User: A methionine juts from a largely nonpolar helix on my target, an SRPBCC family protein from a Chloroflexota bacterium. I have an 80-residue minibinder for that site.
Target: MIGTVSRVELDIDTDIPPDRIRAALIDFTARRPSLWPGLNRKEYVVYQVGDTWAVVREGNGGPVWARERYDWSRPGNVTWTVEESGFCQPGSFVSVDLAPRDGGSRIHVTWERHPKGPLGAIMTTLIPLMRGAPVRRSMEAGLDRIRASTVDARGEDTKP
Starting binder: MSEEEIRLLGRQVKIFIELFEEDEKNGRSSKKRKRQFMRVADLAIDLLEEVIETSDDEELHEAARKLIKKLREMKEKLRR
How do they meet?

Advisor: The structures and outcomes here are all computed predictions, unverified by measurement. The methionine is the target's Met130. The binder's first two helices lie against the target's stretch from Pro118 to Arg137, while its N-terminal end meets the target loop from Asn60 to Val64.

User: The binder's Phe16, in helix 1, rests on the target's Leu129 and Met130. Does F16A retain less affinity than the starting design?

Advisor: Yes, far less is predicted. The model finds no reliable binding arrangement, probably because a methyl group cannot cover the nonpolar surface that the ring does.

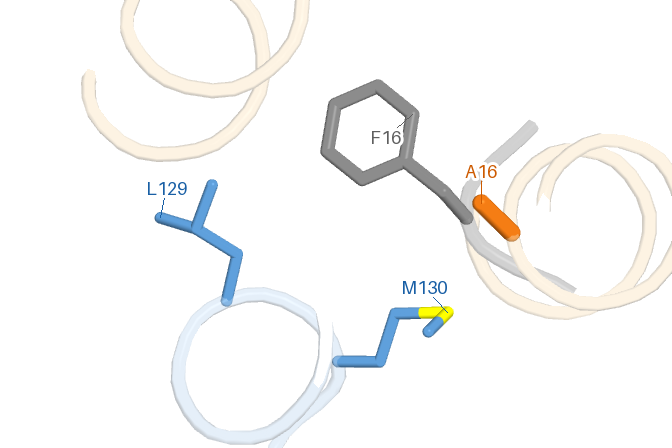
F16A beside the target's Leu129 and Met130, with the old side chain gray, the new one orange and target residues blue. These views use one predicted model apiece and draw its polar contacts as dashes; the text counts only contacts that most of the models share.

User: Neither Leu48 in binder helix 2 nor Glu76 in helix 3 steadily touches the target. Does L48N+E76R make a better or a worse binder?

Advisor: A much worse one, by prediction, with no convincing placement. Contacts don't explain it. Losing leucine might unsettle the binder's fold, but the two replacements can't be separated.

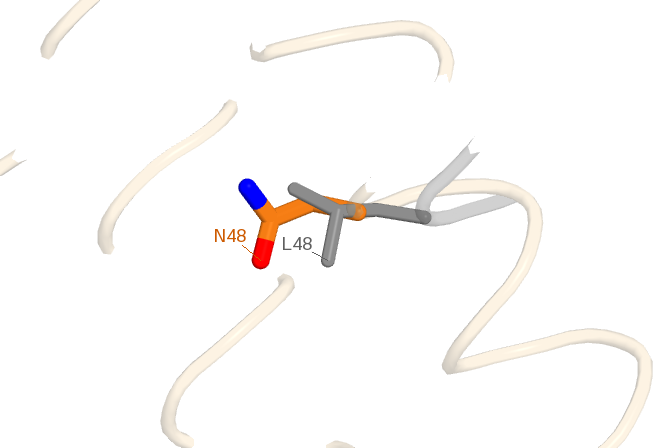
L48N overlaid on the earlier pose, with no target residue close enough to draw.

User: Glu59 in binder helix 3 also lacks steady target contact. Is E59G tighter or looser?

Advisor: Tighter in the model, so it becomes the best design so far and the basis for further replacements. Gly59 makes no steady contact either, leaving the gain unexplained.

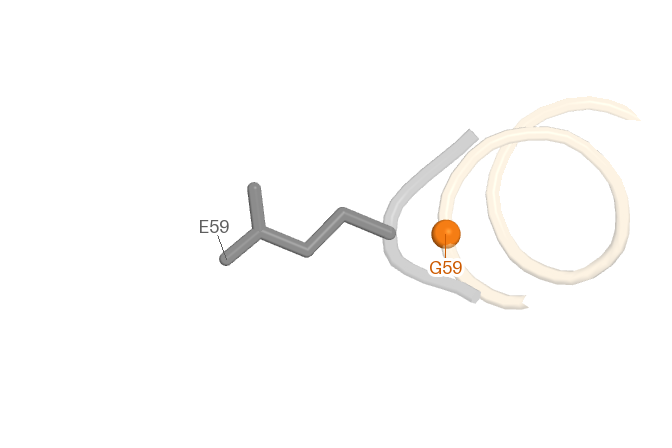
E59G, with no target residue in range.

User: Asp23 in binder helix 1 forms a salt bridge with the target's Arg131. Does D23P sacrifice binding strength?

Advisor: Yes, the predicted loss is large, and no dependable complex emerges. Proline removes the charge and lacks the backbone NH that a helix uses for hydrogen bonding. Either could matter.

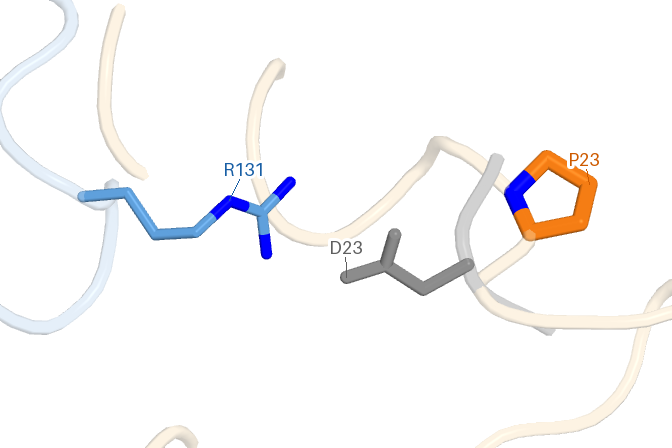
D23P overlaid on the earlier pose, near the target's Arg131.

User: Ser2, in the binder's N-terminal loop, hydrogen-bonds to the target's Asn60 backbone and touches its Gly61. Would skipping S2V mean missing a better binder?

Advisor: No, predicted binding declines sharply and the placement becomes uncertain. Valine is branched and has no hydroxyl, which may suit this close approach to the target's backbone poorly.

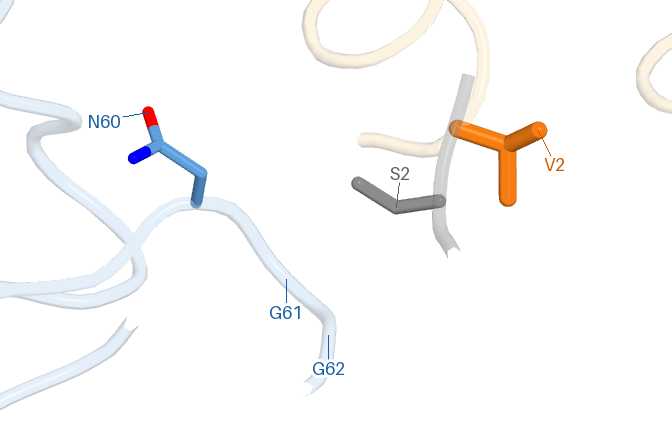
S2V overlaid on the earlier pose, beside the target's Asn60, Gly61 and Gly62.

User: Back to the binder's Phe16, on the target's Leu129 and Met130, and Asp23, paired with its Arg131. True or false: F16Q+D23Q weakens binding.

Advisor: True, it is predicted to be far weaker, with no trustworthy pose. Glutamine supplies neither a nonpolar ring nor a negative charge, though each replacement's share is unknown.

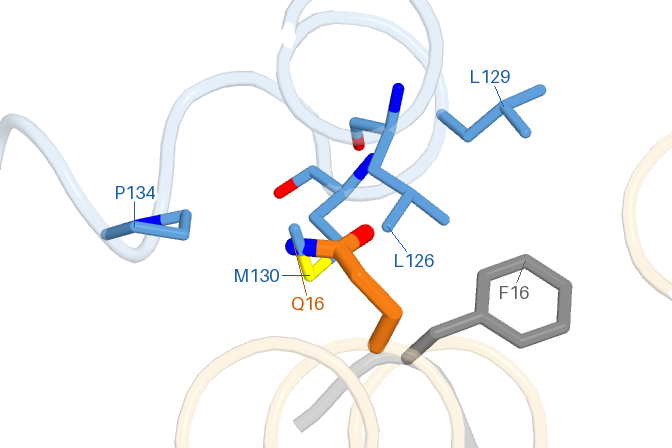
F16Q overlaid on the earlier pose, among the target's Leu126, Leu129, Met130 and Pro134.

User: Gln36 in binder helix 2 touches the target's Leu129, while Asp57, in a binder loop, has no steady contact. Does Q36K+D57N retain less affinity than the best design so far?

Advisor: No, it is predicted to hold more, and both replacements carry forward. Lys36 reaches the target's Thr125 as well as Leu129, and Asn57 stays off the interface. The binder's Ala44 gains contact with the target's Ile122, although its Glu5 loses a hydrogen bond to the target's Gly62 and its Arg28 nears the like-charged Arg131. Lysine's long carbon chain may add packing, but neither replacement is tested alone.

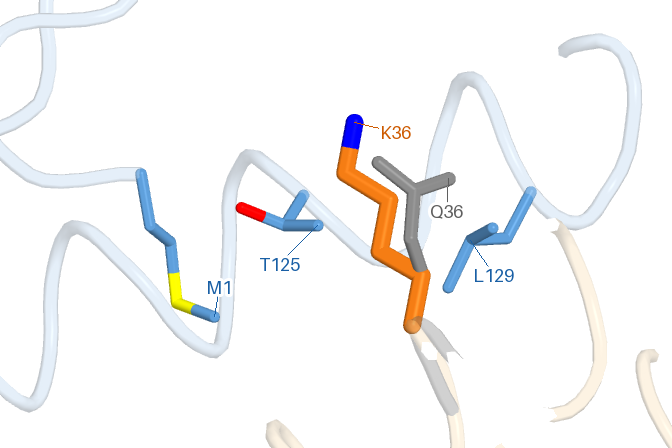
Q36K with the target's Met1, Thr125 and Leu129.

User: Arg33 in binder helix 2 lies against the target's Leu129, hydrogen-bonds to its backbone and sits near the positive Arg131. Does R33F make a better or a worse binder?

Advisor: A far worse one in the prediction, without a credible pose. Phenylalanine's side chain cannot donate a hydrogen bond, and that loss plausibly outweighs any relief from charge repulsion.

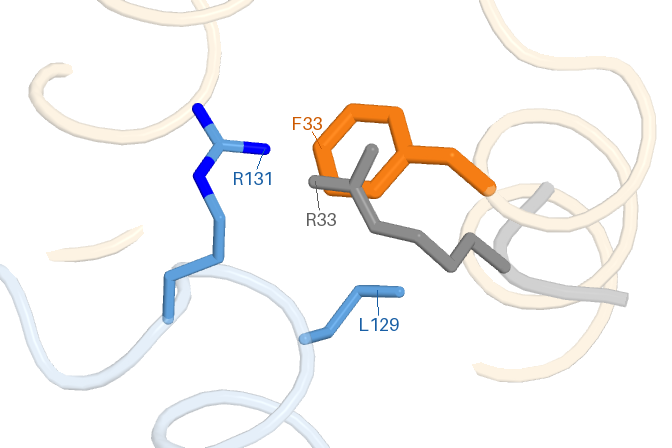
R33F near the target's Leu129 and Arg131.

User: In the binder, Glu18 of helix 1 forms a salt bridge with the target's Arg137, and Phe37 of helix 2 touches its Leu126. Is E18A+F37Y tighter or looser?

Advisor: Neither; predicted affinity roughly matches the best design so far, which stays. The bridge disappears, Tyr37 moves onto the target's Leu129, and the pose shifts. The binder's Leu9 and Gln12 gain packing on the target helix, while its Met1, Ser2 and Glu5 each lose a contact. These changes may offset one another.

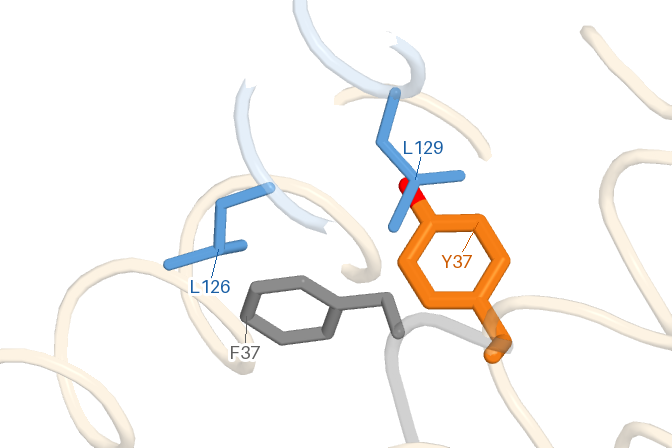
F37Y beside the target's Leu126 and Leu129.

User: Gln12 in binder helix 1 touches the target's Met130. Does Q12M sacrifice binding strength?

Advisor: No, predicted strength is about the same, and Gln12 is kept. Met12 reaches the target's Met123, Leu126, Ile127 and Met130, and the binder's Glu5 regains its bond to the target's Gly62. Methionine seems to fit this nonpolar patch, yet broader contact brings no clear gain.

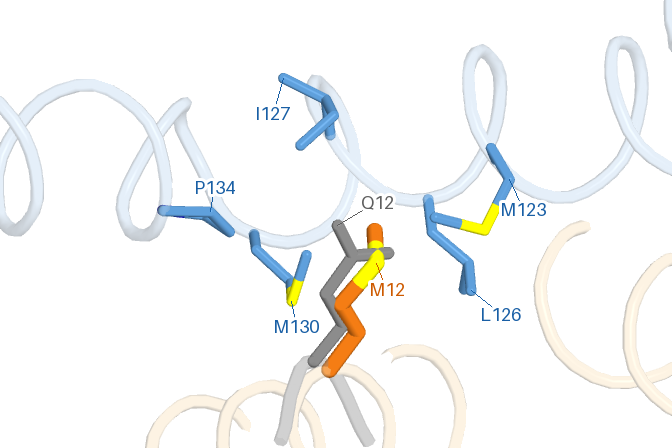
Q12M among the target's Met123, Leu126, Ile127, Met130 and Pro134.

User: In binder helix 1, Leu9 meets the target's Ile122, and Gln12 its Met130. Would skipping L9F+Q12N mean missing a better binder?

Advisor: No, modelled binding falls steeply and no pose is convincing. The ring may crowd Ile122, or the shorter asparagine may fall short of Met130; the pair doesn't reveal which.

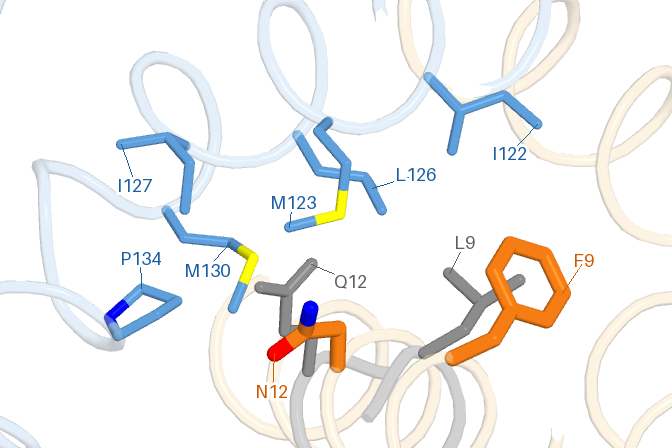
L9F+Q12N facing the target's Ile122, Met123, Leu126, Ile127, Met130 and Pro134.

User: Also in binder helix 1, Glu4 touches the target's Asn60, and Leu8 its Met123. True or false: E4D+L8A weakens binding.

Advisor: True, the predicted weakening is large, and the model cannot place the binder reliably. Both side chains shorten, so either might lose its reach.

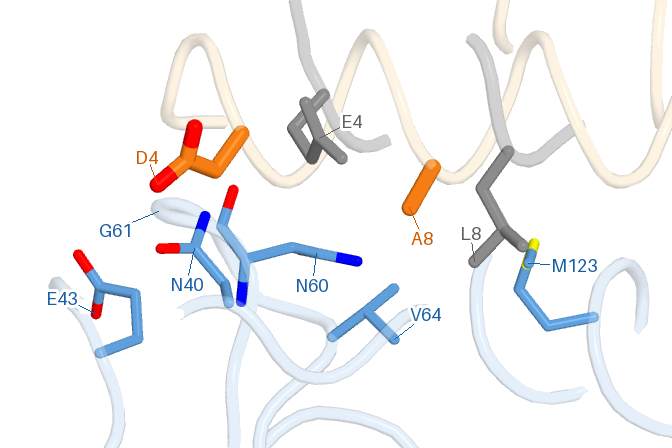
E4D+L8A overlaid on the earlier pose, with target residues including Asn60, Val64 and Met123.

User: Take the binder's Leu8 alone, against the target's Met123. Does L8I retain less affinity?

Advisor: Yes, much less is expected, again without a settled pose. Isoleucine is just as large and nonpolar, but branches nearer the backbone and favors helices less. Leucine's particular shape probably matters.

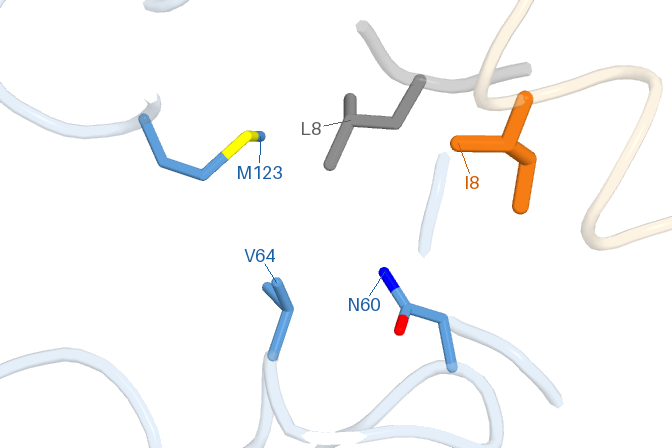
L8I overlaid on the earlier pose, near the target's Asn60, Val64 and Met123.

User: Lys66 in binder helix 3 has no steady target contact. Does K66R make a better or a worse binder?

Advisor: A much worse one, as computed. Arg66 stays off the target too. The binder's Ser2 loses its bond to the target's Asn60 and its Ala44 leaves Ile122, while its Gln12 gains the target's Pro134. Why this mild replacement has such distant effects is unclear.

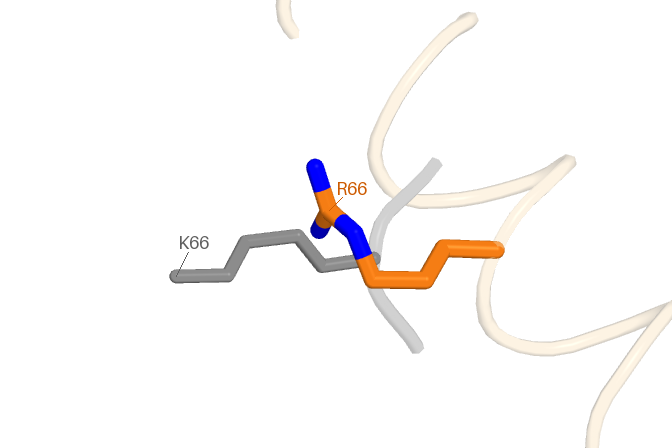
K66R, with no target residue near enough to show.

User: Consider the binder's Phe16, resting on the target's Leu129 and Met130. Is F16Y tighter or looser?

Advisor: Far looser by prediction, with no reliable complex. Tyrosine keeps the ring, but its hydroxyl may be crowded or lack a partner. Together with the alanine and glutamine designs, this suggests a need for a large, wholly nonpolar side chain.

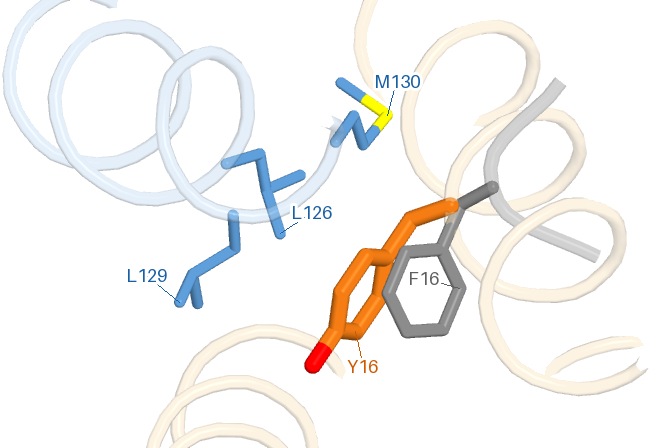
F16Y beside the target's Leu126, Leu129 and Met130.

User: Lys14 in binder helix 1 and His61 in helix 3 make no steady target contacts. Does K14D+H61V sacrifice binding strength?

Advisor: No, predicted strength improves, and both carry forward. Neither new residue steadily touches the target, but the binder's Glu5 gains contact with the target's Asn60 and recovers its bond to the Gly62 backbone. The benefit looks indirect and can't be assigned to either replacement.

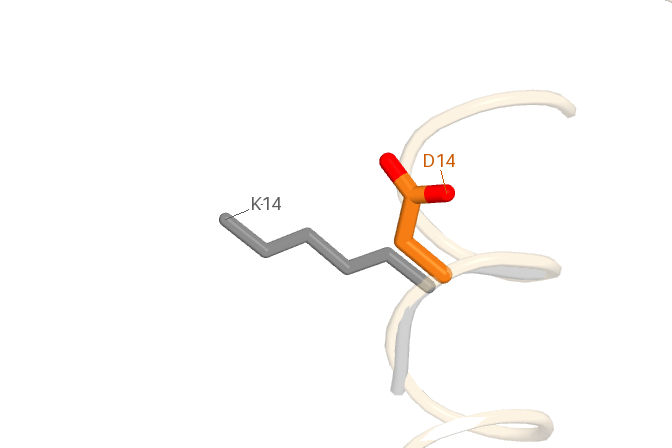
K14D, with no target residue within drawing range.

User: Which design is best overall?

Advisor: The one carrying K14D+Q36K+D57N+E59G+H61V. It is predicted to bind far better than the start, with a confidently modelled interface, although only Lys36 among the new residues touches the target.
Final binder: MSEEEIRLLGRQVDIFIELFEEDEKNGRSSKKRKRKFMRVADLAIDLLEEVIETSDNEGLVEAARKLIKKLREMKEKLRR

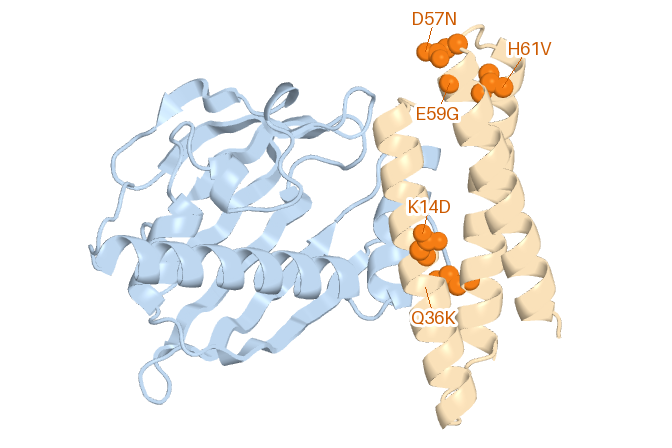
The final complex, with the target pale blue, the binder pale orange and the changed side chains as orange spheres.

User: What does this target want from a binder?

Advisor: The predictions favor nonpolar cover for its helix, with polar contacts at the edges. The clearest preferences are for the binder's Phe16 on the target's Leu129 and Met130, and Leu8 on its Met123. The binder's Leu9, Val40, Leu43 and Leu47 surround the target's Ile122, though none is tested alone. Binder position 12 accepts glutamine or methionine, and the long Lys36 fits over the target's Thr125 and Leu129.

At the edges, the predictions favor a small polar Ser2 by the target's Asn60, a hydrogen-bonding Arg33 at its Leu129 backbone, and probably an acidic Asp23 facing its Arg131. Binder Glu5 bonds to the target loop's backbone, while Glu18's bridge to the target's Arg137 appears dispensable, at least alongside F37Y.

The model argues against shrinking the binder's Phe16 or making it polar, reshaping Leu8, putting proline at 23, or placing valine at 2 or phenylalanine at 33. Positions away from the interface also need checking, since replacements there move predicted binding in both directions.